Researcher: The target is a DUF4440 domain-containing protein from Bacteroidota: MITKNDILTLENQLYEAMKSSNLQILDKLLHNDLLFIVPSGETITKEMDLETYRNGNLKIVELIPTVEQLNIIDDLAVITLKMKLKGNYNSQPFEAQYRYIRFWKNFSDGIKVVGGSGISI

The starting minibinder is: SARALVIFAMKNLSPERYKKVREEAAKEYEKENGGKKAPKDFSFEKGEAYLELFQKYALKELRQ

A model of the two together, with the target as the first chain:
Amino acid sequence: MITKNDILTLENQLYEAMKSSNLQILDKLLHNDLLFIVPSGETITKEMDLETYRNGNLKIVELIPTVEQLNIIDDLAVITLKMKLKGNYNSQPFEAQYRYIRFWKNFSDGIKVVGGSGISI
Amino acid sequence: SARALVIFAMKNLSPERYKKVREEAAKEYEKENGGKKAPKDFSFEKGEAYLELFQKYALKELRQ
Repeated sequence: MITKNDILTLENQLYEAMKSSNLQILDKLLHNDLLFIVPSGETITKEMDLETYRNGNLKIVELIPTVEQLNIIDDLAVITLKMKLKGNYNSQPFEAQYRYIRFWKNFSDGIKVVGGSGISI
Repeated sequence: SARALVIFAMKNLSPERYKKVREEAAKEYEKENGGKKAPKDFSFEKGEAYLELFQKYALKELRQ
């Protein structure tokens, strides 16, 4: 059975992997068939998401998550959070705030993100 | 790298800002190409000149 503390630990692992562009950890935490609706309104896949971390073009300087709600539903977790992000893309600074919903599911080989959505706030 | 920037813009810009970037890039593309319409969807096989303009305007928008 998955617990809320399991999910919060995985969320922190996800944030650290994003900040370090750790493709190996991201690949492990993201389900191959995930779909995510991103702030622009577009749908992205895992491979599209990973592409933004390749080649060192993205540098996340600050990532501040604030968990709002977290529910465990059998082998599924539903979490909402706000995220403040600062960084550089191709040496151009950016900062933004987002609100996300994310779904984690327990599989035989680990707990993985299977989908979600984010909006700009 | 051009593909990655397009995906980054999808992930990080609001719908209005994303649309603005696409439209500004398209407007300059048409001006530089004798009024020829810019590609509507991102085919990475097409529109290398459009992708360069998209990058210009996406980076400008991100700095705001």

Modeller: All structures and binding outcomes here are computed, not measured.

Researcher: What do the binder mutations F8R and K11R do to binding?

Modeller: Predicted binding becomes far weaker, so the starting design remains the parent. Binder Arg8 loses phenylalanine's contact with target Tyr89, and Arg11 keeps the salt bridge to target Asp49 but loses the hydrogen bond to Thr52. A charge probably sits poorly against target Leu58 and Phe94, though either mutation could be responsible.

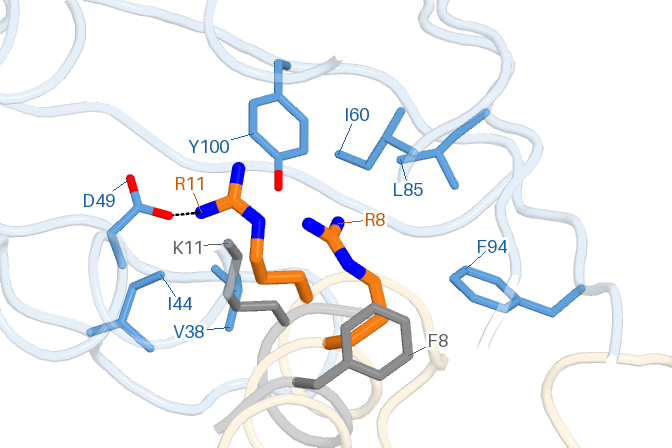
F8R and K11R, with old side chains gray, new ones orange, and target residues including Asp49 and Phe94 blue. The close-ups each come from a single predicted structure, whose polar contacts are dashed; the description keeps to bonds found in a majority of the models.

Researcher: After A4S, does the binder bind more or less avidly?

Modeller: More avidly, the prediction suggests, and this becomes the parent. Binder Ala4 rests against target Glu51, whereas serine adds a small hydroxyl and hydrogen-bonds to target Tyr89. In the binder's second helix, Tyr18 gains a hydrogen bond and Arg22 a salt bridge to target Glu42, which may also help.

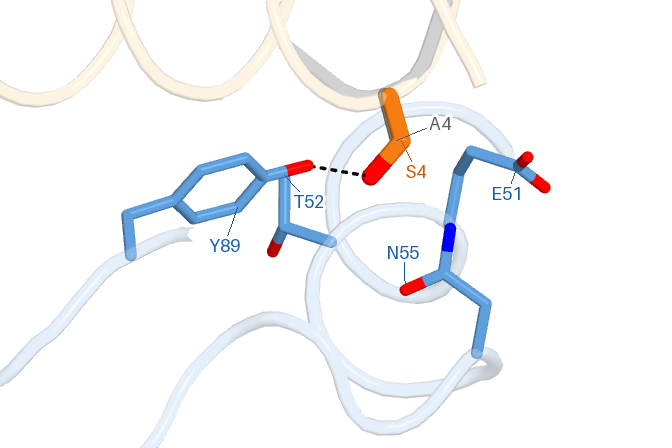
A4S with target Glu51, Thr52, Asn55 and Tyr89.

Researcher: I'm considering ordering K11R with L62F. Does it bind better or worse than the parent?

Modeller: Far worse, as modelled, so the parent stays. Binder Arg11 keeps lysine's partners, and residue 62 only grazes target Pro93 either way, so the contacts don't explain the drop. Both trials containing K11R fare badly, suggesting that the bulkier guanidinium fits poorly, but neither isolates it.

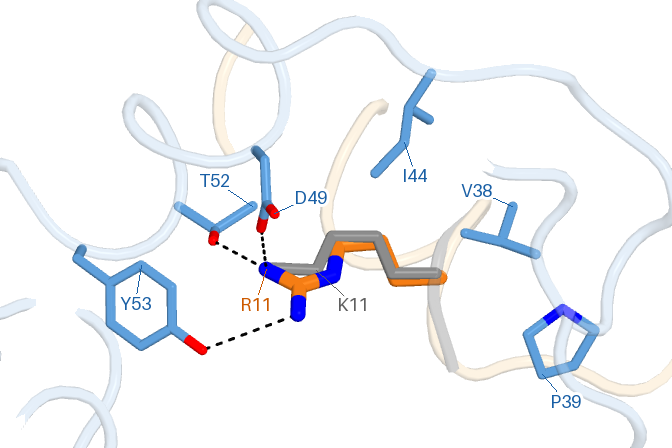
K11R with target Val38, Ile44, Asp49 and Thr52.

Researcher: Do N12I and F42I strengthen the binder's hold?

Modeller: Yes, predicted binding strengthens, and both are carried forward. Binder Ile12 keeps the backbone hydrogen bond to target Tyr98 but gives up asparagine's side-chain contacts with it. Binder residue 42, in a loop, has no lasting target contact before or after. Isoleucine may be easier to bury than a polar amide, but neither mutation can take sole credit.

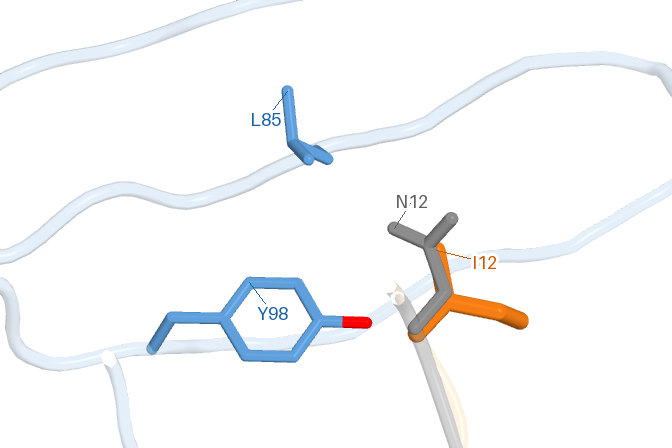
N12I with target Leu85 and Tyr98.

Researcher: What consequence do L5F and P15A have for binding?

Modeller: Computed binding becomes stronger, making this the parent. Like leucine, binder Phe5 lies against target Tyr89 and makes a backbone hydrogen bond to it, but now ring meets ring. Binder Ala15 gains a backbone hydrogen bond with target Pro39, plausibly because alanine has the amide hydrogen that proline lacks. Either change could supply the gain.

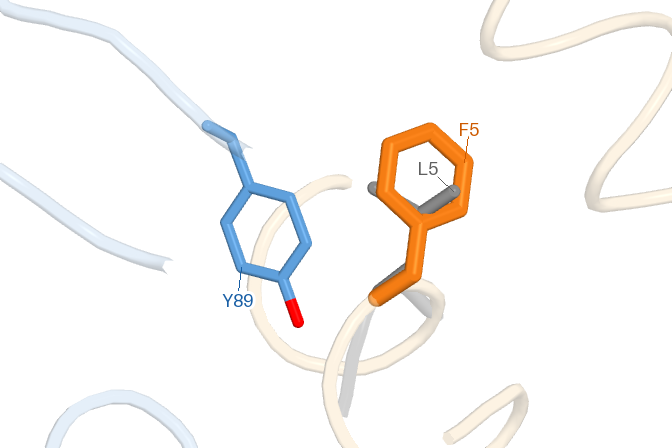
L5F with target Tyr89.

Researcher: With F5Y and F8H, is binding more or less avid?

Modeller: Less avid, by prediction, so neither is kept. Binder Tyr5 still touches target Tyr89 but loses the backbone hydrogen bond, and His8 no longer reaches target Leu58. The smaller, more polar histidine probably fills that hydrophobic patch less well. Binder Ser4 also loses a hydrogen bond to the backbone of target Glu51.

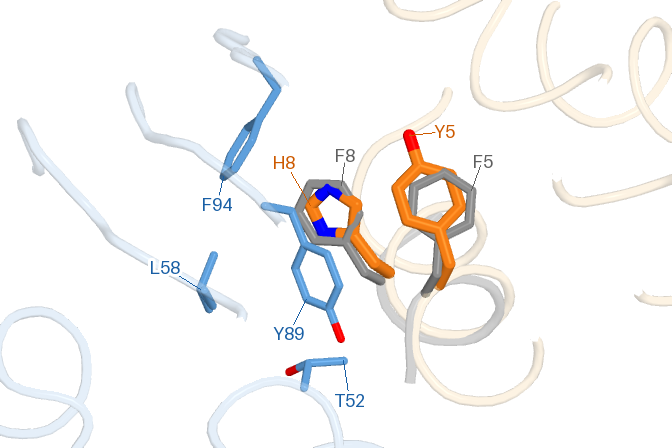
F5Y and F8H with target Leu58, Tyr89 and Phe94.

Researcher: If I order A15H, should I expect better or worse binding than the parent's?

Modeller: Neither; it is predicted to be about the same, so Ala15 stays. Binder His15 preserves the backbone bond with target Pro39 and adds a hydrogen bond to the backbone of target Ser40. That extra bond may only repay the cost of displacing water.

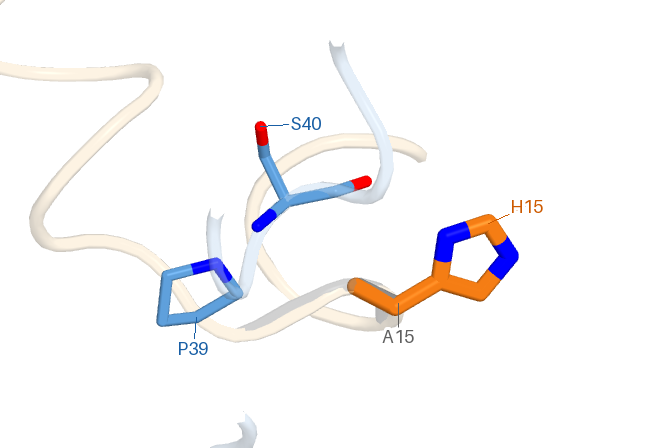
A15H with target Pro39 and Ser40.

Researcher: Do L13R and A15Y tighten the hold on the target?

Modeller: No, predicted binding is far weaker, and both are dropped. In the parent, loop residue Leu13 and nearby Ala15 bond backbone to backbone with target Ser40 and Pro39, respectively. The variant cannot be placed reliably, so its contacts are unknown. The larger side chains might obstruct that close approach.

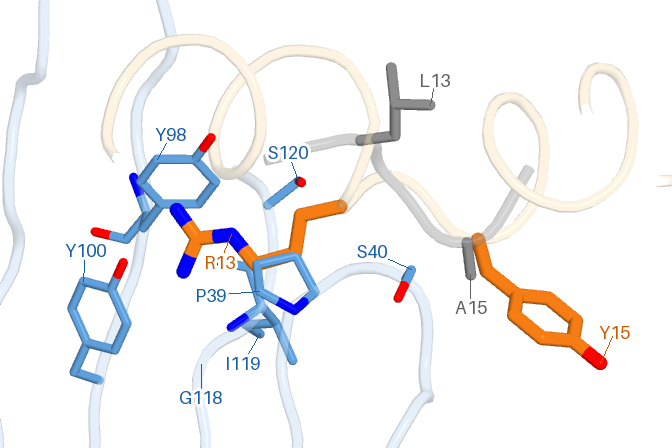
L13R and A15Y laid onto the parent's pose, with target Pro39, Ser40, Tyr98 and Tyr100.

Researcher: How do F5W and F8Y affect binding?

Modeller: Modelled binding becomes weaker, and the parent stands. Binder Tyr8 keeps phenylalanine's partners, while Trp5 touches target Tyr89 without the backbone hydrogen bond. Binder Ser4 again loses its bond to target Glu51. The added bulk may nudge the first helix out of position.

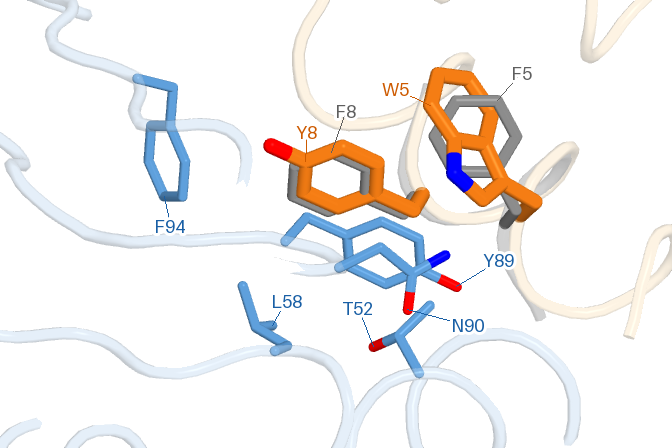
F5W and F8Y with target Leu58, Tyr89 and Phe94.

Researcher: After R3K and Y18F, does the binder bind more or less avidly?

Modeller: Less avidly, it seems from the prediction, so neither is retained. Binder Lys3 loses arginine's contact with target Glu51. Binder Phe18 still lies against target Ser40 and Glu42, but without a hydroxyl it cannot hydrogen-bond to the glutamate. Each conservative mutation thus removes an interaction.

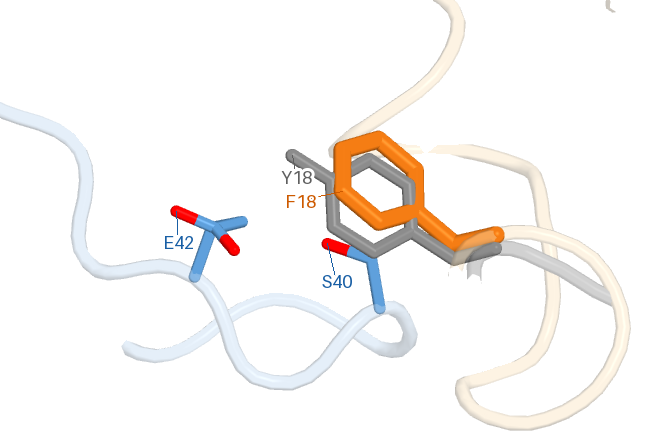
Y18F with target Ser40 and Glu42.

Researcher: Would a variant with I7A and K11L bind better or worse than the parent?

Modeller: Worse; predicted binding drops sharply, and the parent is kept. Binder Ala7 falls short of target Met48, which isoleucine reaches. Binder Leu11 loses the salt bridge to target Asp49, the hydrogen bond to Thr52 and the contact with Ile44. Lysine probably suits this site because it offers both a hydrocarbon stem and a charged tip.

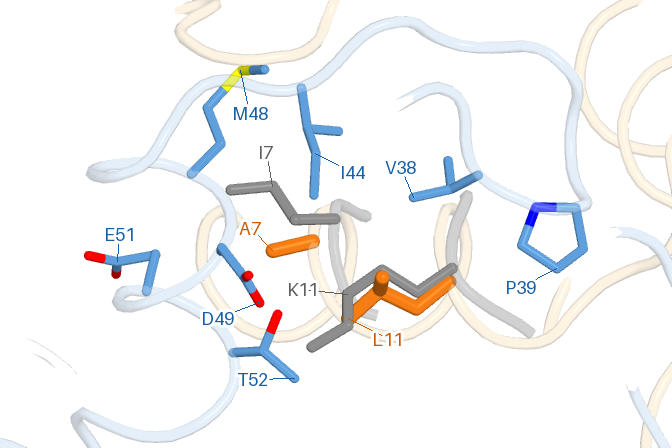
I7A and K11L with target Ile44, Met48, Asp49 and Thr52.

Researcher: Does Y18Q with F44V strengthen binding?

Modeller: No, computed binding gets much weaker, so both are discarded. Binder Gln18 only skims target Ser40 and Glu42, where tyrosine supplies a broad ring and a hydrogen bond, and binder Arg22 loses its salt bridge. Val44, in a binder loop, loses phenylalanine's marginal contact with target Met48. The losses around Glu42 may matter, but so might effects on the binder's fold.

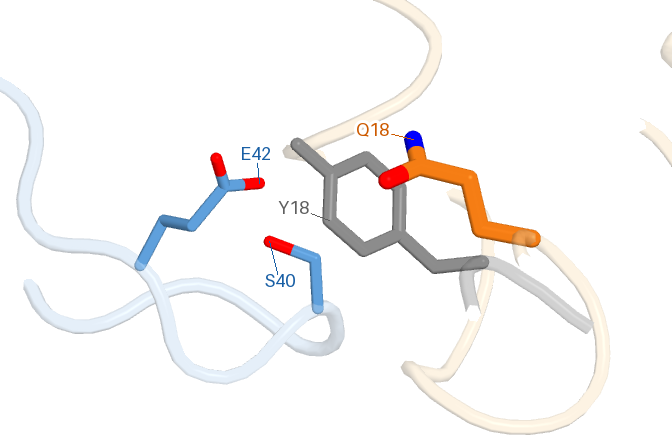
Y18Q with target Ser40 and Glu42.

Researcher: What effect does I12R have on binding?

Modeller: Binding is predicted to weaken, so Ile12 stays. In this parent it touches target Phe94 and makes a backbone bond to Tyr98. Arginine keeps both, adding contact with Tyr98 and a hydrogen bond to target Tyr100. However, binder Arg3 loses its contact with target Glu51, and Arg22 its salt bridge. Those losses, or a charge among aromatic rings, may outweigh the gains.

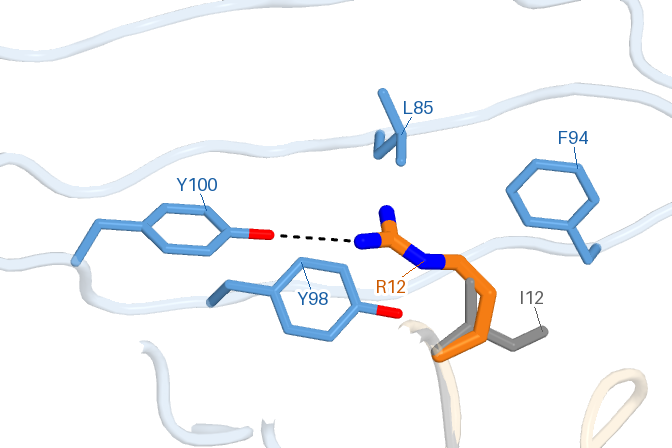
I12R with target Phe94, Tyr98 and Tyr100.

Researcher: And after I12M, is binding more or less avid?

Modeller: Less avid, as modelled, leaving the parent unchanged. Binder Met12 keeps isoleucine's contacts and also leans on target Tyr98, while binder Arg3 again loses target Glu51. Methionine is uncharged, so charge cannot explain both results. A compact, branched side chain may suit this position better than a long, flexible one.

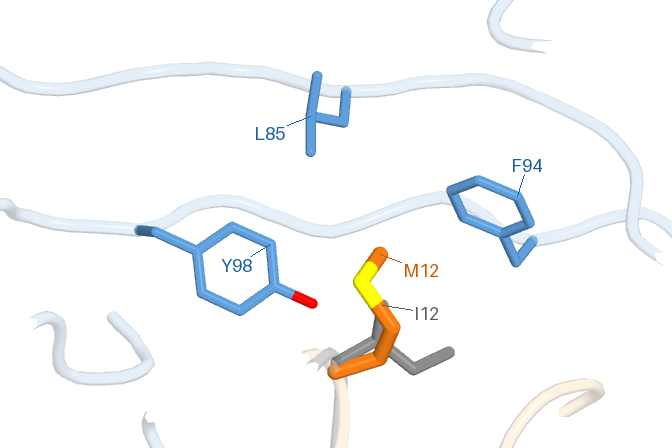
I12M with target Leu85, Phe94 and Tyr98.

Researcher: Suppose I order S4A with F5L. Is binding better or worse than the parent's?

Modeller: Worse; expected binding drops, so neither reversion is adopted. Binder Ala4 loses serine's hydrogen bonds to target Asn55, Tyr89 and the Glu51 backbone, and binder Leu5 lacks the backbone bond to Tyr89. A new salt bridge from binder Arg3 to target Glu51 apparently doesn't compensate. This agrees with the gain from A4S alone.

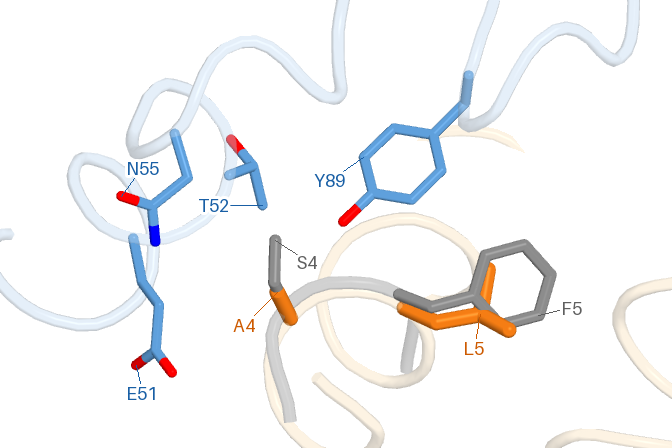
S4A and F5L with target Glu51, Asn55 and Tyr89.

Researcher: Do R3N and R63Y give the binder a stronger hold?

Modeller: No, the predicted hold is weaker, and neither is kept. The shorter binder Asn3 loses contact with target Glu51. In the binder's third helix, Tyr63 keeps a hydrogen bond to target Gln92 and also rests against it. Both trials replacing Arg3 fare worse, hinting that its reach matters, though each includes another mutation.

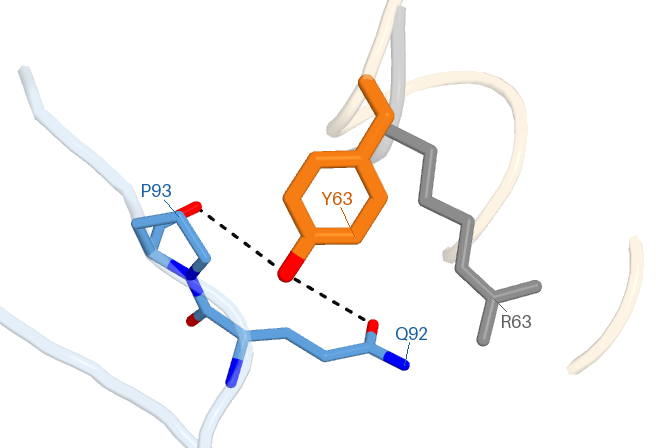
R63Y with target Gln92 and Pro93.

Researcher: Which design is best overall?

Modeller: The one carrying A4S, L5F, N12I, P15A and F42I. It is predicted to bind far better than the start, with a confidently modelled interface: SARSFVIFAMKILSAERYKKVREEAAKEYEKENGGKKAPKDISFEKGEAYLELFQKYALKELRQ

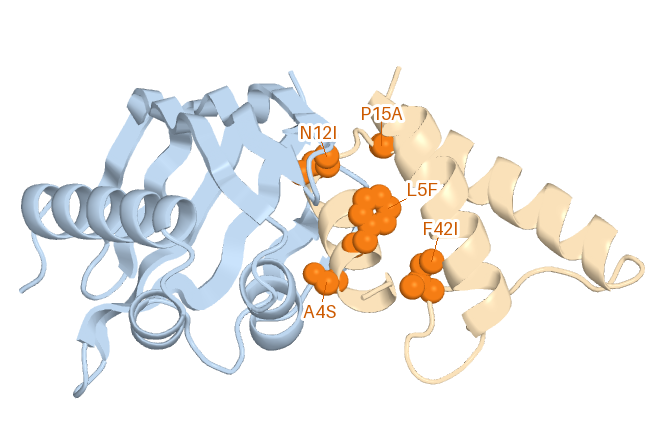
The final complex, with the target pale blue, the binder pale orange and side chains that differ from the start as orange spheres.

Researcher: What does this target want from a binder?

Modeller: The predictions favor an interface carried mainly by the binder's first helix. It offers a small hydroxyl at position 4 for target Glu51, Asn55 and Tyr89, and phenylalanines at 5 and 8 for the target's Leu58, Tyr89 and Phe94 patch. Isoleucines at 7 and 12 meet target Met48 and Phe94, lysine at 11 pairs with target Asp49, and arginine at 3 reaches Glu51.

The binder's backbone at 10, 13 and 15 bonds to the target's Pro39–Ser40 loop, with alanine or histidine acceptable at 15. Binder Tyr18 and Arg22 engage target Glu42.

The predictions argue against long, flexible side chains at 12. Less certainly, because the mutations come in pairs, they disfavor larger rings at 5, polar groups at 8, trimming Ile7, replacing Arg3, Lys11 or Tyr18, and enlarging 13 and 15 together.